Student: The target is the pentacotripeptide-repeat region of a PRORP domain-containing protein from Trypanosoma.

Target sequence: MHPRASGQGVFPRYGGGWMHQFGHVYALQQELLNPQASNWFRAVELWHTARHEGVALNSAHYTSILRQCVQPKAWEASLRVLRQMQREGIRPDVVGVGCVLATCADADRISEVEEVFDEFSGKMALDSVCYLALIKAKMAGGRWKEAIAVGKRQEADGLHFLLIYVHAPP

Starting minibinder: DLIERAPRLLPKADDRNFERLFKLLIRYADAMESGAEDDEVVYIDEDGVPVTKKELEELFEEFIEYLE

Predicted complex (target, then binder):
Amino acid sequence: MHPRASGQGVFPRYGGGWMHQFGHVYALQQELLNPQASNWFRAVELWHTARHEGVALNSAHYTSILRQCVQPKAWEASLRVLRQMQREGIRPDVVGVGCVLATCADADRISEVEEVFDEFSGKMALDSVCYLALIKAKMAGGRWKEAIAVGKRQEADGLHFLLIYVHAPP
Amino acid sequence: DLIERAPRLLPKADDRNFERLFKLLIRYADAMESGAEDDEVVYIDEDGVPVTKKELEELFEEFIEYLE
């Protein structure tokens, strides 16, 4: 027997922070939190399913979805997830913002990288991942002098350039 | 000119080479803006070794050729 509440959905009827009793809800939340999950399309499917069924997602769920969306094909989905996260009153952390920025930069979405960077630069201390995404976007747009200015700003803020290890160094 | 060749390579570089090439680009752009002489030290590297403008140009050109 499933509990129902007039217009409030399943979860508002349970006080006291109890775990959800529905097996598919628990499995969905566990799959979203799987640290080895890397399929952005599956993550977006789970996100849509959770929203359709009224499953509450927290900051950890949203950050995991954004992490799984770090692929060029997922840039539009990544932005939609970020904006929905904000609409639900869940503040993105610098990790989540960095994932969105990296995704958009890899997809050559220059305007989107600039807009998101500017929006969050006034709200939080952005990290080296965020700065790298903006530098890449400026370089892809042929604005290398602007990219240099961003890099100098990053150094002035005391942030090291991100070292991404590759197996074939010079 | 090195300052124009590096921006063409940066979009093609993997992340590690991107960072290394971009650091060289910043140092070289600063040296050009300051009007440094070939034998003038323009920065100190991570090992504490002073680098002249000429040495920077040689390193920068060698790395660009490596990536090409």

Tutor: Every structure and every effect on binding here is a computed prediction, not a measurement.

Student: What does the swap E19K do to the binder?

Tutor: It ranks about the same, so the start remains the running best. In the binder's second helix, E19 lies against the target's F161, L162 and L163 and hydrogen-bonds to the L163 backbone. Lysine gives up that bond and touches the target's L132 and F161, which suggests the bond is dispensable.

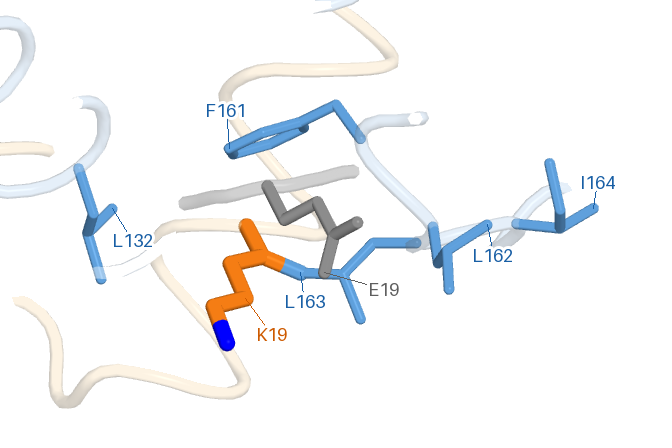
Binder swap E19K, with the old side chain gray, the new one orange, and target residues including L132, F161 and L163 blue. These views use one predicted model apiece and draw its polar contacts as dashes; the text follows the consensus of the predictions, so the two can differ.

Student: And L10Y+N17Q+E19K?

Tutor: No real change is predicted, and the swaps are dropped. In the first helix, position 10 trades the target's M139 for K136 and A140. Position 17 makes no lasting contact either way, and K19 touches only the target's L132. The binder shifts, bringing its F22 and L25 onto the target's M139, which may compensate.

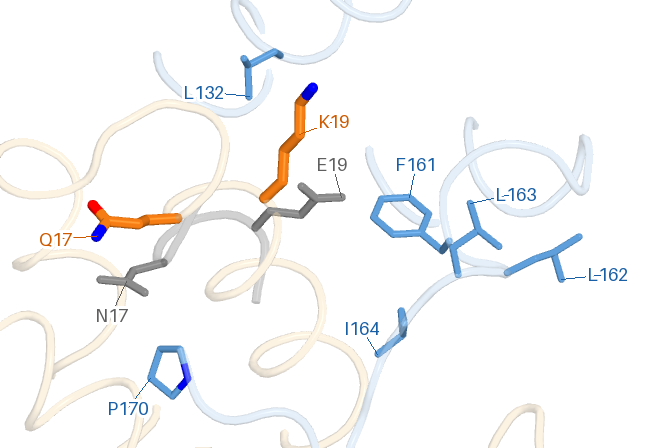
Binder swaps E19K and N17Q, with target L132, F161 and L163.

Student: How does D14V+F22I+Y66I fare?

Tutor: It ranks lower, with no reliable placement on the target. The binder's loop residue D14 has no steady contact to lose, and Y66 only grazes the target's P169. But F22, in the second helix, fills a hydrophobic patch formed by the target's I135, A147, I148, G151 and F161. Losing that ring is the likeliest cause, though the swaps aren't separated.

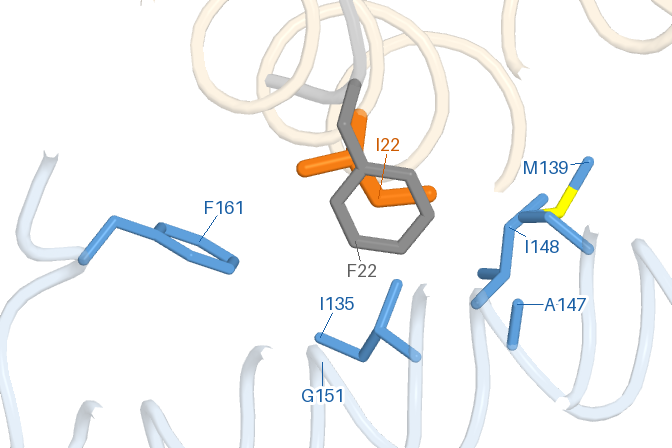
Binder swap F22I, with target I135, A147, I148 and F161.

Student: What about F63R, in the third helix?

Tutor: The ranking holds level. Neither side chain has steady contact with the target. The binder moves and its L25 reaches the target's M139, but the running best stays.

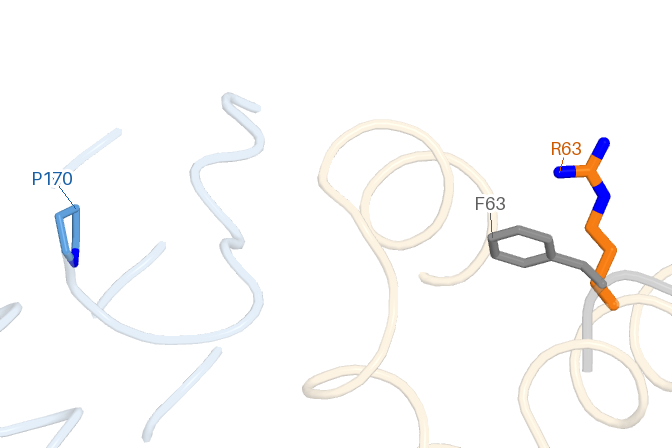
Binder swap F63R, with target P170.

Student: And I3Q, in the first helix?

Tutor: Neither a gain nor a loss is predicted, so I3 stays. Glutamine rests against the target's W144 as isoleucine does, so this contact apparently tolerates a polar side chain. The binder's L25 also reaches that tryptophan, while F22 loses the target's G151.

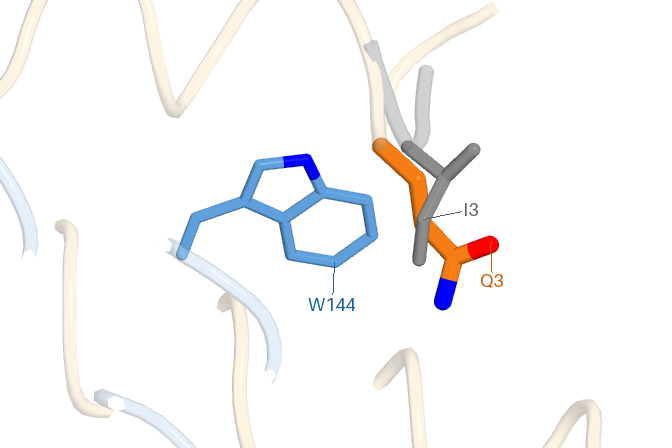
Binder swap I3Q, with target W144.

Student: What happens with E19Q?

Tutor: It ranks alongside the start and isn't kept. Glutamine touches only the target's L132, giving up the loop contacts and backbone bond. Negative, positive and neutral side chains all fare alike here, so charge seems to matter little.

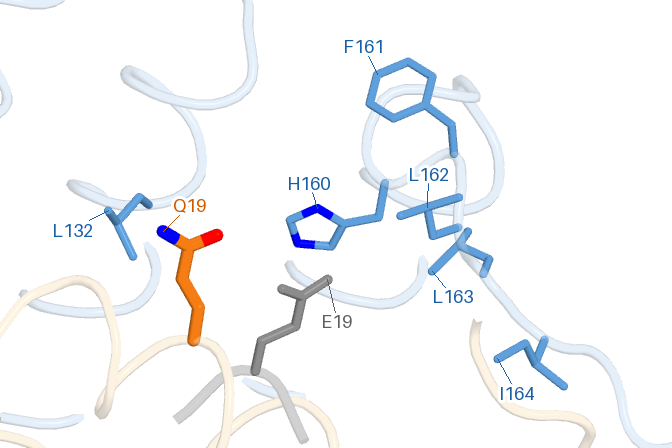
Binder swap E19Q, with target L132, F161 and L163.

Student: And K23W, in the second helix?

Tutor: That brings a large predicted gain and becomes the running best. Lysine touches only the target's F161, whereas tryptophan spreads across F161, L163 and V166. Its broad ring plausibly suits this hydrophobic loop. The binder's R20 also gains a hydrogen bond to the backbone of the target's A168.

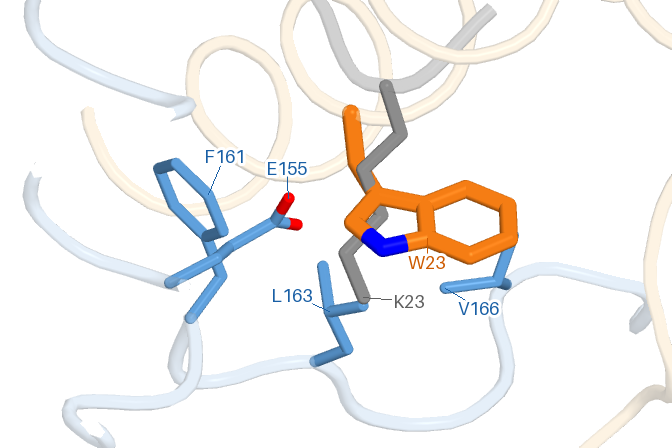
Binder swap K23W, with target F161, L163 and V166.

Student: From there, what does W23E do?

Tutor: It ranks far lower, so W23 stays. Glutamate touches the target's F161 and I164 but leaves L163 and V166, and the binder's E19 loses a bond to the target's L162 backbone. In this arrangement, a charged group with no hydrogen bond to the target seems a poor replacement for the ring.

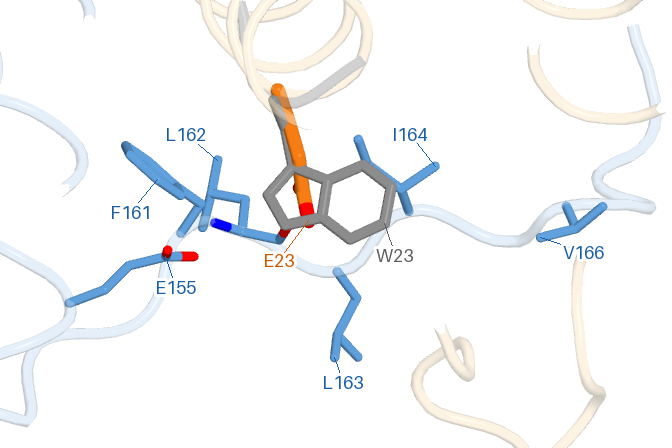
Binder swap W23E, with target F161, L163, I164 and V166.

Student: What about P7V, in the first helix?

Tutor: A gain is predicted, and this variant becomes the running best. With W23 present, proline touches only the target's W144, while valine reaches both M139 and W144. Fuller hydrophobic packing may explain it, even though the binder's F22 loses the target's G151.

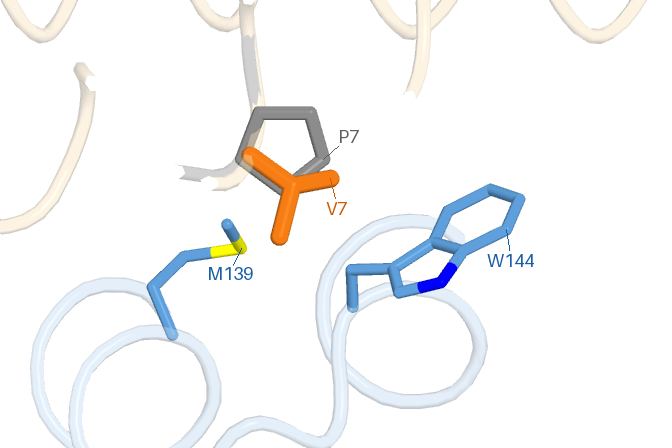
Binder swap P7V, with target M139 and W144.

Student: And W23E, now that V7 is in place?

Tutor: It ranks lower, so the running best stands. Tryptophan here covers the target's F161, I164 and V166, and glutamate retains only F161. The binder's R20 loses its bonds to the backbone of the target's A168 and P169, and its D15 comes near the target's similarly charged D106. Again, glutamate gives up packing without gaining a hydrogen bond.

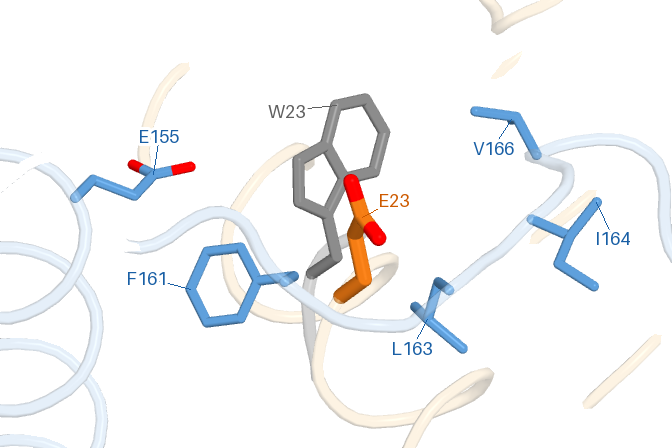
Binder swap W23E, with target F161, I164 and V166.

Student: How about F22M+I26T+E46Q?

Tutor: The result is a predicted loss, and none is kept. M22 still sits in the hydrophobic patch, exchanging the target's F161 for M139. One helical turn along, I26 spans the target's I148, G151, K152 and F161, but the smaller, polar threonine reaches only I148. Loop position 46 moves from the target's Y165 to L163. Thinner packing at 26 is a plausible cause, though not an isolated one.

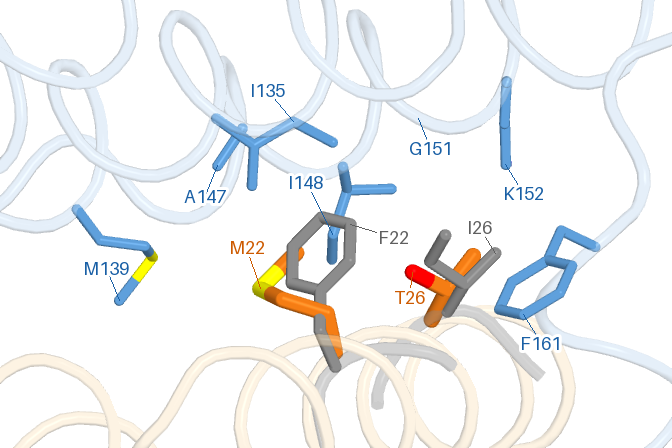
Binder swaps F22M and I26T, with target I135, M139, I148 and F161.

Student: What comes of E19F+V51L+Y66I?

Tutor: A large predicted loss, so the running best is unchanged. Position 19 moves from the target's L162 to L132 and F161. On the binder's second strand, position 51 loses the target's V166, while position 66 loses P170. The binder's F22 also slips off the target's I148. These losses may add up, but no single swap can be blamed.

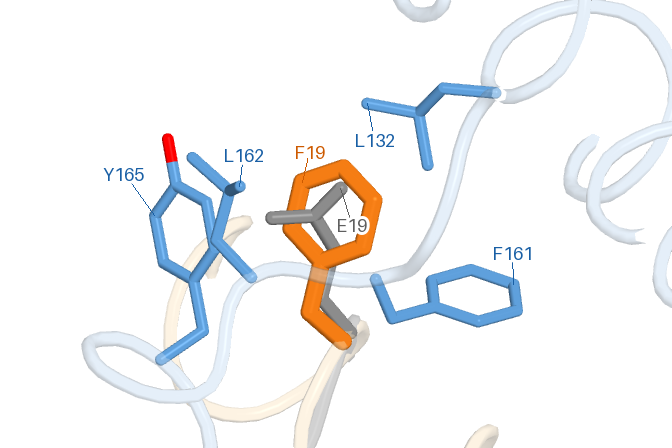
Binder swap E19F, with target L132, F161 and L162.

Student: And P11L+F18L+D30S?

Tutor: This variant ranks far lower and has no dependable bound arrangement. The binder's P11 only brushes the target's M139, but the other two, both in the second helix, do more. F18 nestles against the target's L132, I135, K136 and M139, and D30 forms a salt bridge with its K152. Shrinking the ring, removing the charge, or both could be responsible.

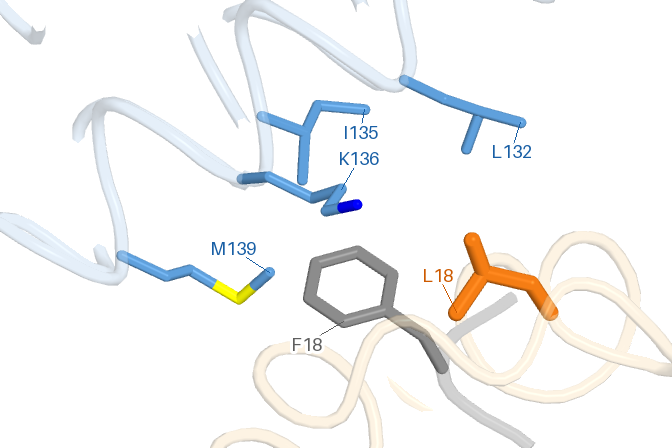
Binder swap F18L, with target L132, I135, K136 and M139.

Student: What does I3Y do?

Tutor: It ranks lower and is set aside. Tyrosine meets the target's W144 just as isoleucine does, so the larger ring finds no new partner. The binder's R20 loses its bond to the target's P169 backbone, but the local contacts don't explain the drop.

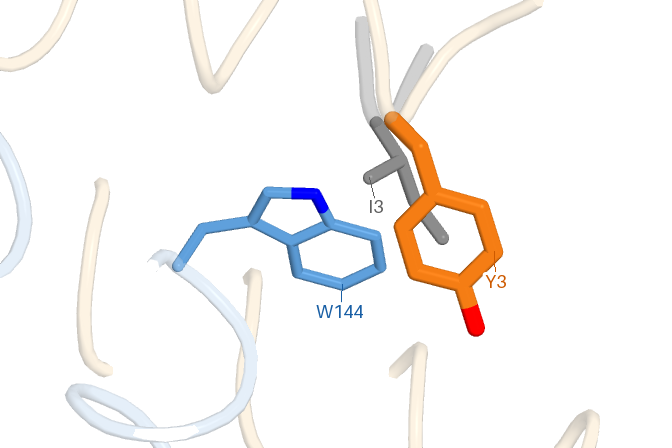
Binder swap I3Y, with target W144.

Student: And W23E+I26M+Y43V?

Tutor: Together they rank higher and become the running best. The binder shifts, and E23 now lies along the target's F161, L162 and L163, hydrogen-bonding to the backbone of both leucines. M26 keeps isoleucine's partners. On the first strand, position 43 moves from the target's V166 to I164 and Y165. The binder's L24 gains the target's L163, although R20 loses its backbone bonds.

Student: Why would glutamate suit position 23 now?

Tutor: A carboxylate can accept hydrogen bonds from backbone NH groups, and it makes no such bonds in the variants with W23E alone. The accompanying swaps may allow the geometry it needs, so the credit belongs to the combination.

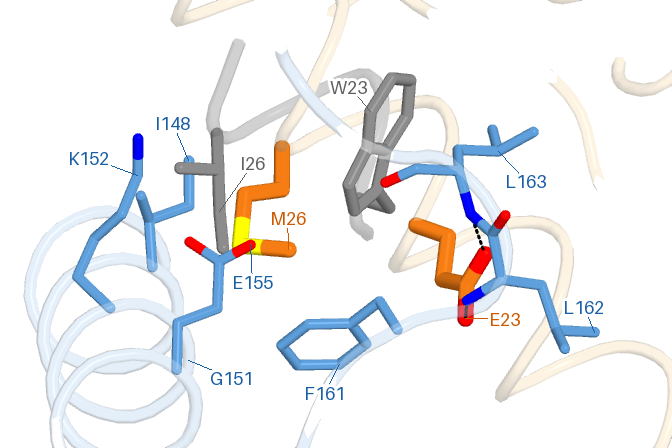
Binder swaps I26M and W23E, with target I148, K152, F161, L162 and L163.

Student: What about L25F, in the second helix?

Tutor: The prediction is essentially unchanged, so L25 stays. Leucine only skims the target's I148, whereas phenylalanine reaches M139, W144 and I148. Meanwhile the binder's E46 loses the target's L162. More contact doesn't necessarily lift the ranking.

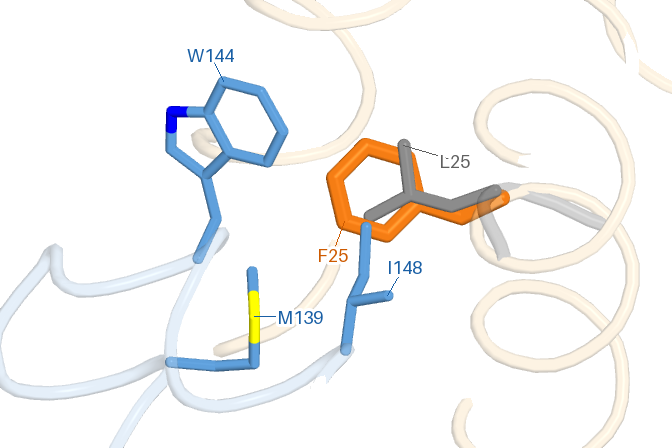
Binder swap L25F, with target M139, W144 and I148.

Student: And P11W, in the first helix?

Tutor: A loss is predicted, and proline remains. Both side chains touch only the target's A140, so the extra bulk adds no partner, and the binder's E46 again leaves the target's L162. That also happens with L25F at no evident cost, so the contacts leave this result unexplained.

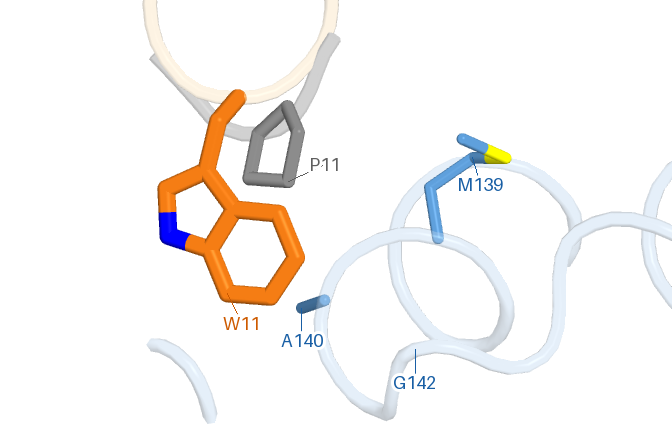
Binder swap P11W, with target M139, A140 and G142.

Student: How does L25F+R27E+V42A compare?

Tutor: It ranks far lower and isn't carried forward. F25 makes the same contacts as it does alone, which points toward the other swaps. The binder's R27 forms a salt bridge with the target's E155, bonds to the L163 backbone and lies against L163 and Y165. Glutamate loses all this and puts a like charge beside E155. The binder's V42 pairs backbone to backbone with the target's V166 and touches H167, but alanine holds neither. The binder also shifts, and its E23 loses the bond to the target's L162. Charge reversal and lost strand pairing may both contribute.

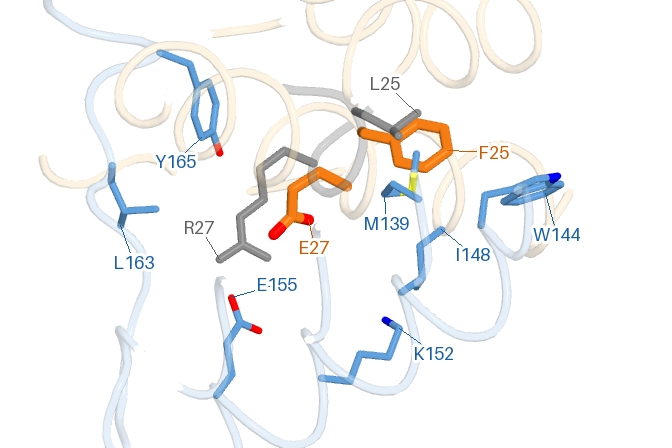
Binder swaps R27E and L25F, with target M139, W144, E155, L163 and Y165.

Student: Which design is best overall?

Tutor: The one carrying P7V+K23E+I26M+Y43V relative to the start. It ranks far higher than the starting binder, with a confidently predicted interface.

Final sequence: DLIERAVRLLPKADDRNFERLFELLMRYADAMESGAEDDEVVVIDEDGVPVTKKELEELFEEFIEYLE

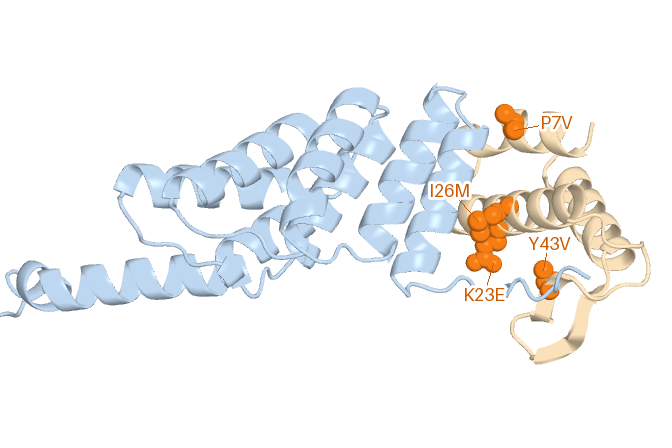
The final complex, with the target pale blue, the binder pale orange, and side chains that differ from the start as orange spheres.

Student: So what does this target want from a binder?

Tutor: The predictions favor a hydrophobic face against the target's helices. That means phenylalanines at binder positions 18 and 22 around the target's I135, isoleucine or methionine at 26 over I148, and valine at 7 against M139 and W144. Complementary charges border this face, with the binder's D15, R27 and D30 meeting the target's K136, E155 and K152.

Along the target's loop from F161 to H167, they favor either tryptophan at binder position 23 for packing, or glutamate bonded to the backbone, which here ranks higher only alongside M26 and V43. In the final design, the binder's V42 and I44 also pair with that loop's backbone.

They disfavor W23E alone and large aromatics at 3 or 11. Variants that shrink 18, 22, 26 or 42, or remove the native charge at 27 or 30, also rank lower, though each includes other swaps. Changing the charge at 19 or enlarging 25 brings no predicted gain.